The target is a DUF370 domain-containing protein from Bacillota, shown here as what may be one domain of it: MYLHLGENVVINSKRIVAIIDLETSTVSKKTRDFLKNAQKGSIVVNVSDELPKSAVICERNGEKEVYISQISTATLQKRAEKI
The binder is a nanobody, a single antibody domain of 123 residues, which began as: QVQLQESGGGLVQAGGSLRLSCTASGRTISNYNMGWFRQAPGKEREFVATVYALLGDTDYADSVKGRFTISRDNAKNTVYLQMNSLKPEDTAVYYCAARRLSFNTPPEEYDYWGQGTQVTVSS

Residues are numbered sequentially along each chain, not by an antibody scheme. The site on the target combined three kinds of surface. A helix presented Arg32, Leu35, Lys36, Gln39 and Lys40, so it was largely basic. Next to it ran a strand region, from Ser42 through Ile43, Val44 and Val45 to Asn46, with exposed backbone and greasy side chains. Loops supplied Leu22, Asp49, Leu51 and Pro52. The nanobody met this site with its three binding loops: CDR1 lay near Asp49, CDR2 along the helix and CDR3 along the strand.

The structures and the changes in binding described here are a computational model's predictions; none was observed in an experiment. In each trial, one or two substitutions were made in the best design so far, called the parent, and the result was compared with it. The starting design was the first parent.

Trial 1 was Ser30→Glu/Asp57→Ile, in CDR1 and CDR2. The predicted outcome for engagement of the target was a loss, so the parent stayed. In the parent, Ser30 packed against the target's Leu51, while Asp57 formed a salt bridge with Arg32 and packed on Lys36. Glu30 made little contact with Leu51, and Ile57 kept only packing, on Arg32 and Lys36. Ile57 could offer Arg32 neither a charge nor a hydrogen bond, which probably contributed, but the two substitutions were not separated.

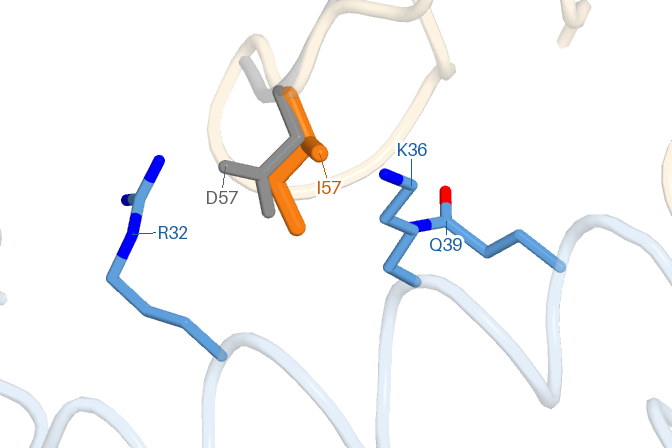
Close-up of Asp57→Ile, with the old side chain in gray, the new one in orange, and the target's Arg32, Lys36 and Gln39 in blue. These views use one predicted model apiece and draw its polar contacts as dashes; the text counts only contacts that most of the models share.

Trial 2 was Leu101→Pro, in CDR3. With it in place, the binder was predicted to underperform the parent, which was kept. The listed contacts do not explain this. Leu101 had packed on the target's Gln39 and Val44 and hydrogen-bonded to Asn46 through its backbone, and Pro101 did all of that too. The binder's Arg100 even gained packing on Asn46. Proline restricts the backbone, so strain in the loop is a possible cause, but only an inference.

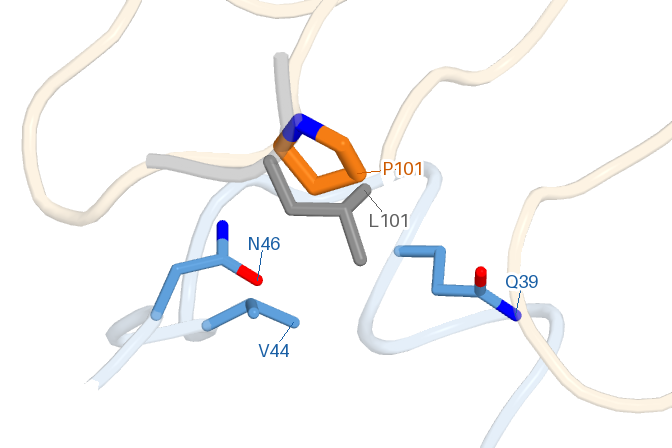
Close-up of Leu101→Pro beside the target's Gln39, Val44 and Asn46.

Trial 3 was Arg27→Gly/Phe103→Val, in CDR1 and CDR3. Introducing the pair was predicted to leave binding to the target about the same, and the parent was retained. Arg27 had formed a salt bridge with the target's Asp49, and Gly27 had no lasting contact. Phe103 had packed on Ile43, Val45 and Glu65; Val103, being smaller, reached only Ile43, though its backbone still paired with that of Val44. Contacts were lost with no predicted penalty, and the model does not show what made up for them.

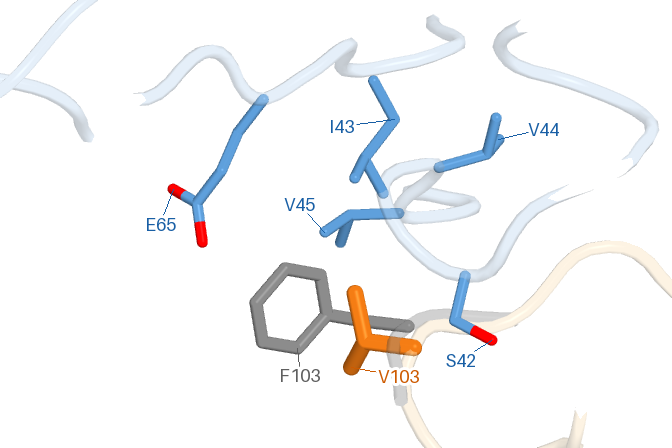
Close-up of Phe103→Val near the target's Ser42, Ile43, Val44, Val45 and Glu65.

Trial 4 was Asn31→Gln/Ser102→Phe, in CDR1 and CDR3. The outcome for engagement of the target was, by prediction, a loss, and the parent stood. Asn31 had used its side chain to hydrogen-bond to Asn46 and to the backbone of Ser48, and had packed on Asp49 and Pro52. Ser102 had only come near Ser42 and Val44. The model could not place either new side chain reliably, so no replacement contacts can be read, and nothing shows which substitution did the harm.

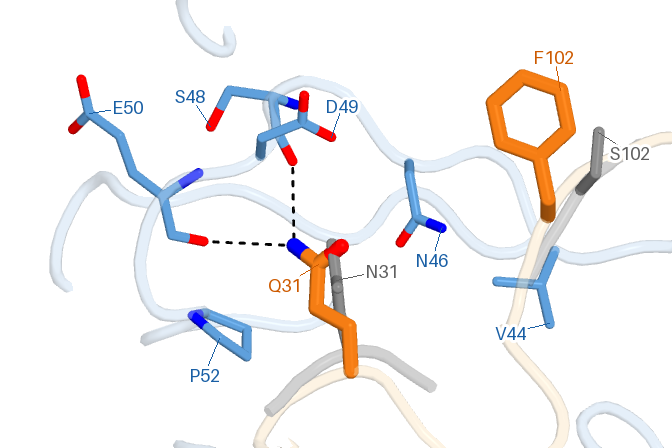
Close-up of Asn31→Gln and Ser102→Phe, with the target's Val44, Asn46, Ser48, Asp49, Glu50 and Pro52.

Trial 5 was Leu54→Gln, in CDR2. With this single substitution, the binder was predicted to fall far short of the parent, which remained in place. Leu54 had packed on the target's Gln39, Pro52 and Ile68, and its backbone had hydrogen-bonded to Gln39. The position of Gln54 was too uncertain in the model to list contacts. The likely reason is polarity: Gln is a poor match for a pocket lined by Pro52 and Ile68.

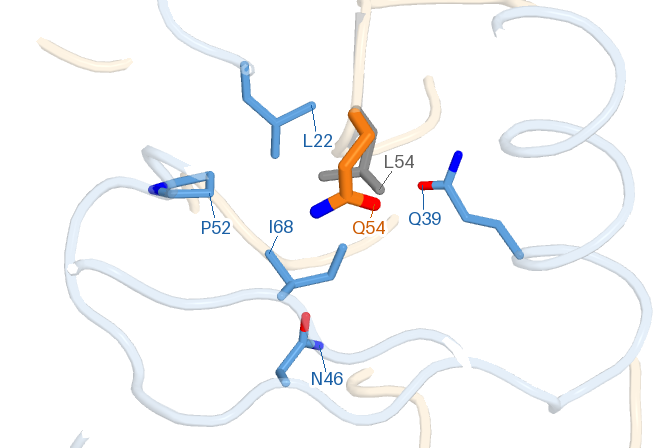
Close-up of Leu54→Gln among the target's Leu22, Gln39, Asn46, Pro52 and Ile68.

Trial 6 was Asp57→Gln/Asn104→Leu, in CDR2 and CDR3. Introducing both was predicted to leave binding to the target roughly unchanged, and the parent was not replaced. Gln57 gave up the salt bridge with Arg32, but its side chain hydrogen-bonded to that residue's backbone and packed on Arg32 and Lys36. Leu104 lost the backbone pairing that Asn104 had made with Ser42, and Phe103 lost its own with Val44. In return, the binder's Pro107 packed on Gly41 and Glu108 paired with the backbone of Lys40. These gains and losses may have roughly balanced.

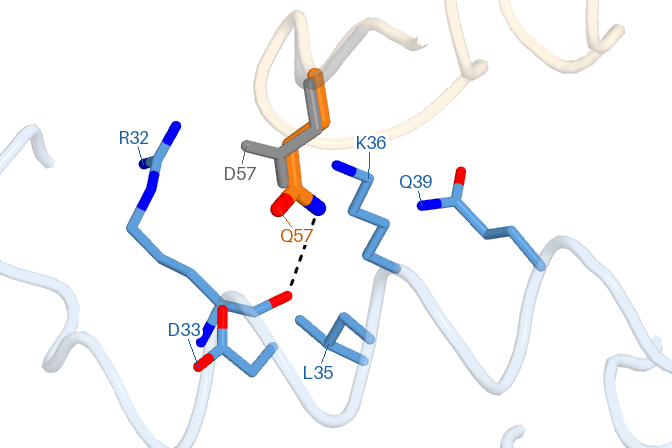
Close-up of Asp57→Gln near the target's Arg32, Asp33, Leu35, Lys36 and Gln39.

Trial 7 was Arg99→Gln/Thr105→His, both in CDR3. The predicted outcome for engagement of the target was no real change, and the parent carried on. Arg99 had reached the backbone of Lys40 with its side chain, whereas Gln99 made no stable contact. The binder's Asn33 also lost its hydrogen bond to the backbone of Gln39. His105 kept the bond to Ser42 that Thr105 had made, probably because it came from the backbone and depended little on the side chain.

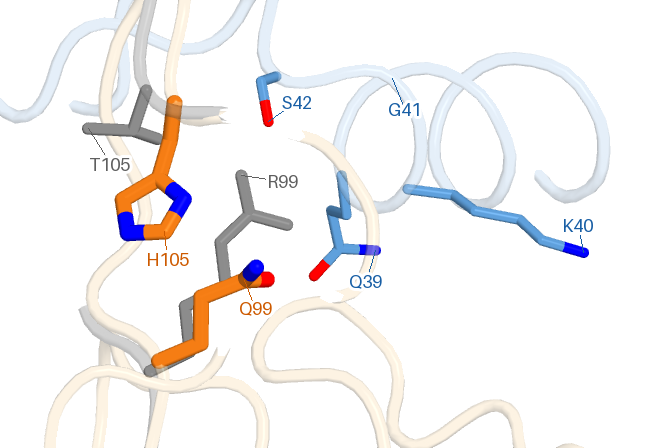
Close-up of Arg99→Gln and Thr105→His beside the target's Gln39, Lys40, Gly41 and Ser42.

Trial 8 was Tyr52→Arg/Asp59→Leu, both in CDR2. With the pair in place, the binder was predicted to do far worse than the parent, which was kept. Tyr52 had packed on the target's Lys36, Gln39 and Lys40, and Asp59 had formed salt bridges with both lysines. Neither new side chain could be placed with confidence. Charge offers a likely reason: the pair removed a negative charge and added a positive one beside two lysines. How much each substitution cost is unknown.

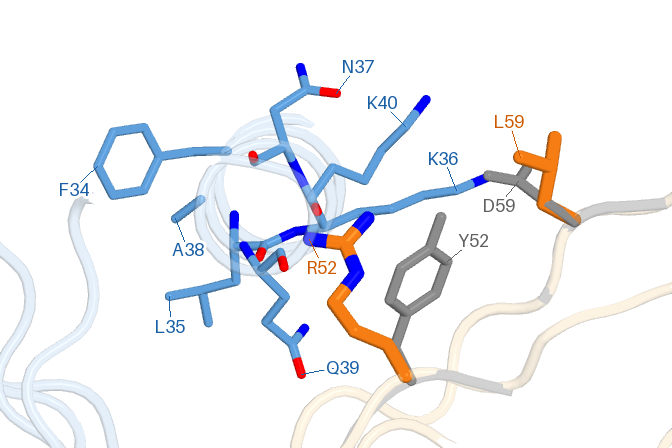
Close-up of Tyr52→Arg and Asp59→Leu, the variant laid onto the earlier design's pose, with the target's helix residues from Phe34 to Lys40.

Trial 9 was Ala53→Pro/Phe103→Ser, in CDR2 and CDR3. Introducing the two together was predicted to raise binding to the target, and this design became the new parent. Ala53 had hydrogen-bonded to Gln39 through its backbone; Pro53 packed on Gln39 instead. Ser103 lost Phe103's packing and its pairing with Val44, coming near only Ser42. Elsewhere, Leu54 gained packing on Leu22, Arg100 packed on Asn46, and Ser102 hydrogen-bonded to Asn46. The contacts do not settle why the exchange paid off, or which substitution was responsible.

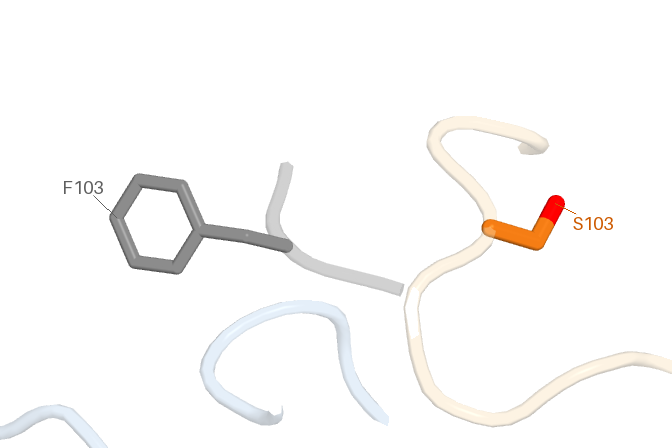
Close-up of Phe103→Ser, the old binder laid onto the new pose, with no target residue close enough to be drawn.

Trial 10 was Asp57→Asn/Ser102→Asn, in CDR2 and CDR3. The outcome for engagement of the target was predicted to be a loss, and the trial 9 design remained the parent. Asn57 exchanged the salt bridge with Arg32 for a side-chain hydrogen bond to its backbone, still packing on Lys36. Asn102 left Asn46, which Ser102 had contacted, for Val44, and Arg100 lost its packing on Asn46. Losing the negative charge at 57 may have hurt, although Gln57 in trial 6 lost it too, without a predicted penalty.

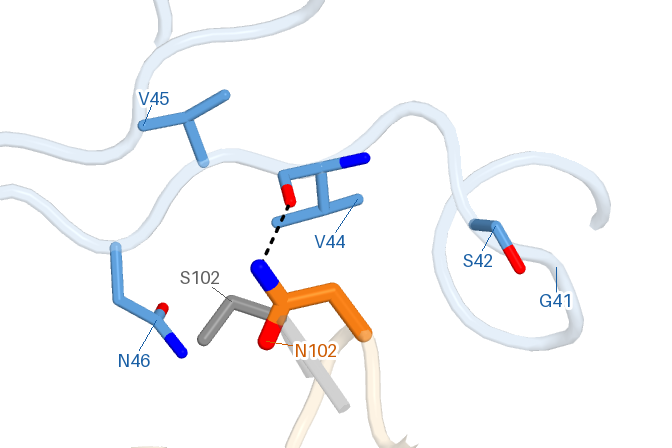
Close-up of Ser102→Asn near the target's Gly41, Ser42, Val44, Val45 and Asn46.

Trial 11 was Leu55→Glu, in CDR2. With it in place, the binder was predicted to underperform the parent by a wide margin, and the parent was unchanged. Leu55 had packed on the target's Leu22, Arg32 and Leu35 and hydrogen-bonded to Arg32 through its backbone. Glu55 could not be placed reliably. A charged side chain is badly suited to a spot between two leucines, and that probably outweighed any attraction to Arg32.

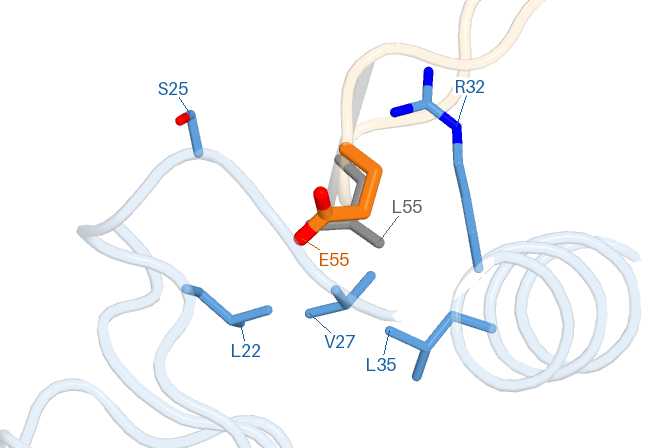
Close-up of Leu55→Glu among the target's Leu22, Ser25, Val27, Arg32 and Leu35.

Trial 12 was Ser103→Tyr, in CDR3. Introducing it was predicted to raise binding to the target, and it was carried forward as the new parent. Where Ser103 had hardly met the target, Tyr103 packed on Ile43, Val45 and Glu65, and its backbone paired with that of Val44. Arg99 also gained side-chain hydrogen bonds to Ser42 and to the backbones of Gln39 and Lys40, while Ser102 lost its bond to Asn46. The likely reason is size: a large aromatic ring can cover greasy strand surface that serine cannot.

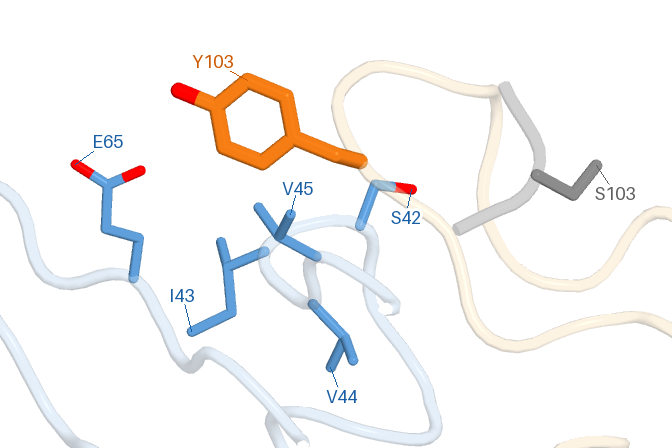
Close-up of Ser103→Tyr, the old binder laid onto the new pose, with the target's Ser42, Ile43, Val44, Val45 and Glu65.

Trial 13 was Asp57→Tyr/Tyr103→Arg, in CDR2 and CDR3. The predicted outcome for engagement of the target was a large loss, and the parent stayed. Tyr57 hydrogen-bonded to Arg32 and packed on Arg32 and Lys36, but without a salt bridge. Arg103 kept the backbone pairing with Val44 yet packed only on Val45. In CDR2, Tyr52 lost Lys36, Pro53 lost Gln39, and Leu55 lost its bond to Arg32. A charged arginine probably suited Ile43 and Val45 less well than an aromatic ring, but the shares of the two substitutions cannot be divided.

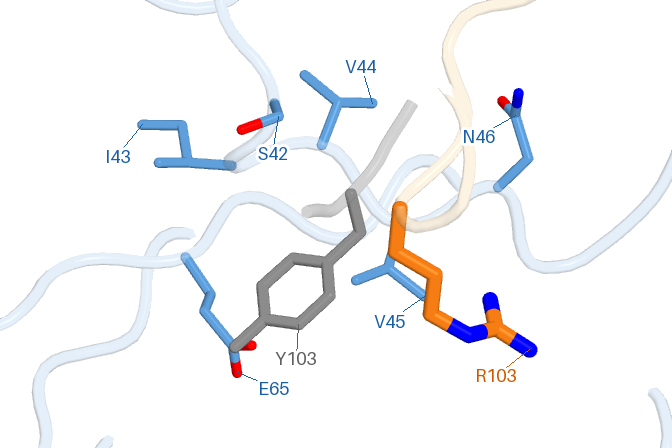
Close-up of Tyr103→Arg beside the target's Ser42, Ile43, Val44, Val45, Asn46 and Glu65.

Trial 14 was Tyr103→Phe, in CDR3. With it in place, the binder was predicted to fall below the parent, which was kept. Phe103 retained the packing and the backbone pairing and even added packing on Val44. However, Arg99 lost its bonds to Ser42 and the backbone of Lys40, and Leu55 lost its packing on Leu35. The two side chains differ only by a hydroxyl, so that polar group presumably helped, although the parent showed no direct bond from it.

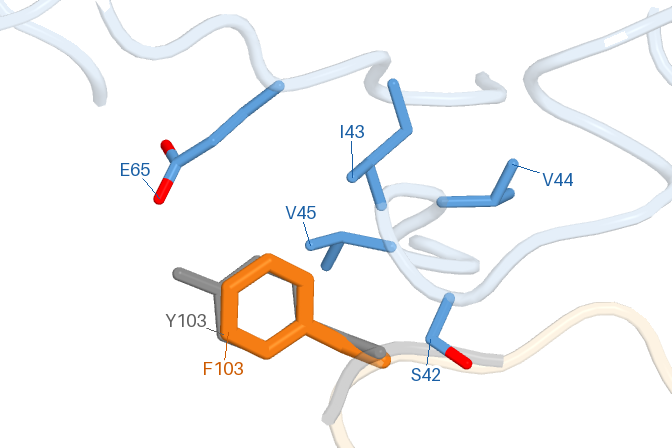
Close-up of Tyr103→Phe near the target's Ser42, Ile43, Val44, Val45 and Glu65.

Trial 15 was Ser30→Gly/Pro107→Ile, in CDR1 and CDR3. Introducing the pair was predicted to raise binding to the target, and the design became the parent. Ser30 had hydrogen-bonded to the backbone of Asp49 and packed on Leu51; Gly30 only came near Leu51 and Pro52. Ile107 packed on Gly41 and Ser42, where Pro107 had made only slight contact. Some contacts of Pro53, Leu54 and Arg99 were lost. The new packing by Ile107 may have been part of the gain, but the pair was never split.

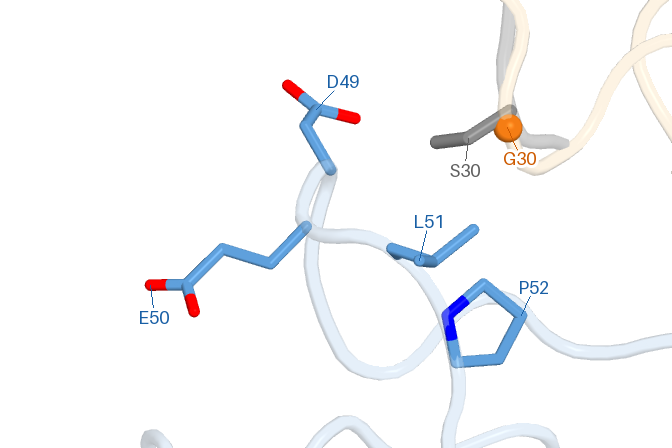
Close-up of Ser30→Gly beside the target's Asp49, Glu50, Leu51 and Pro52.

Trial 16 was Asn104→Pro, in CDR3. The outcome for engagement of the target was predicted to be a large loss, and the parent held. Asn104 had paired with the backbone of Ser42, which Pro104 merely approached. Ser102 lost its backbone pairing with Ile43 and Val44, and Arg100 its packing on Asn46. Leu104 in trial 6 had also lost the Ser42 bond without a predicted penalty, so the wider disruption probably mattered more, and proline's restricted backbone is a plausible cause.

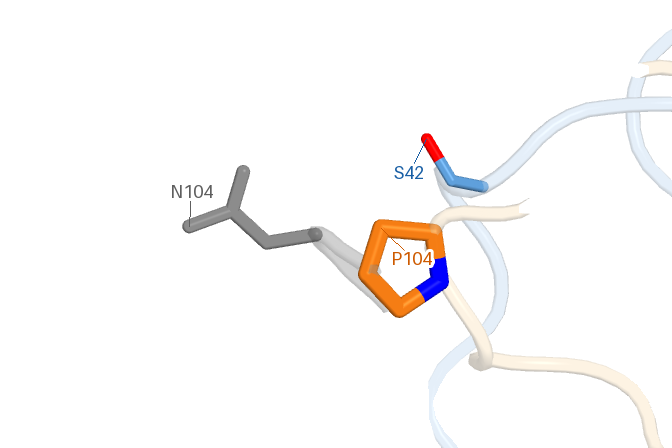
Close-up of Asn104→Pro, the old binder laid onto the new pose, with the target's Ser42.

The best design overall was therefore the one from trial 15, predicted to bind far better than the starting nanobody. It differs from the start by Ser30→Gly, Ala53→Pro, Phe103→Tyr and Pro107→Ile: QVQLQESGGGLVQAGGSLRLSCTASGRTIGNYNMGWFRQAPGKEREFVATVYPLLGDTDYADSVKGRFTISRDNAKNTVYLQMNSLKPEDTAVYYCAARRLSYNTPIEEYDYWGQGTQVTVSS

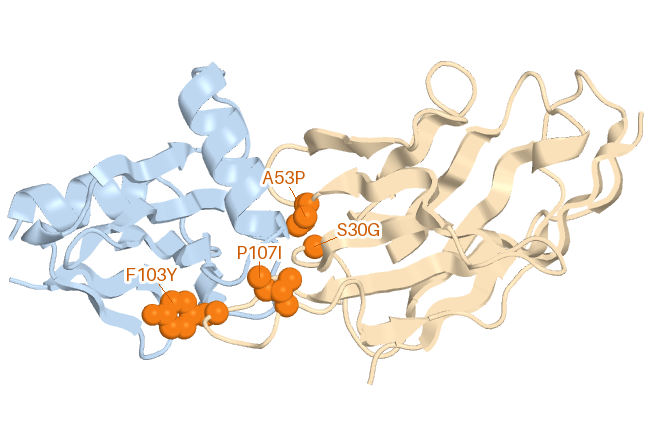
The whole final complex, with the target in pale blue, the binder in pale orange, and the side chains that differ from the start as orange spheres.

Taken together, the predictions favor a binder that treats this site as three surfaces. Against the basic helix, they favor acidic and aromatic side chains in CDR2: Asp59 beside Lys36 and Lys40, Asp57 beside Arg32, and Tyr52 lying over the lysines. The evidence is softer here, because these positions were only ever changed in pairs, and Gln57 was tolerated in one of them. Leu54 and Leu55 are the clearest requirements. Both need greasy side chains, and a single polar or charged replacement at either was predicted to be very costly.

Against the strand, the predictions favor a CDR3 backbone free to pair with Ser42, Ile43 and Val44, so proline is best avoided at 101 and especially at 104. Position 103 favors tyrosine, which was predicted to beat both serine and phenylalanine in single substitutions. Near Asp49, Arg27 and Arg100 offer matching charge, but losing Arg27 alongside another change carried no predicted cost, and Arg100 was never tested. Gly30, Pro53 and Ile107 belong to the best design, but each arrived with a partner, so their separate worth remains open.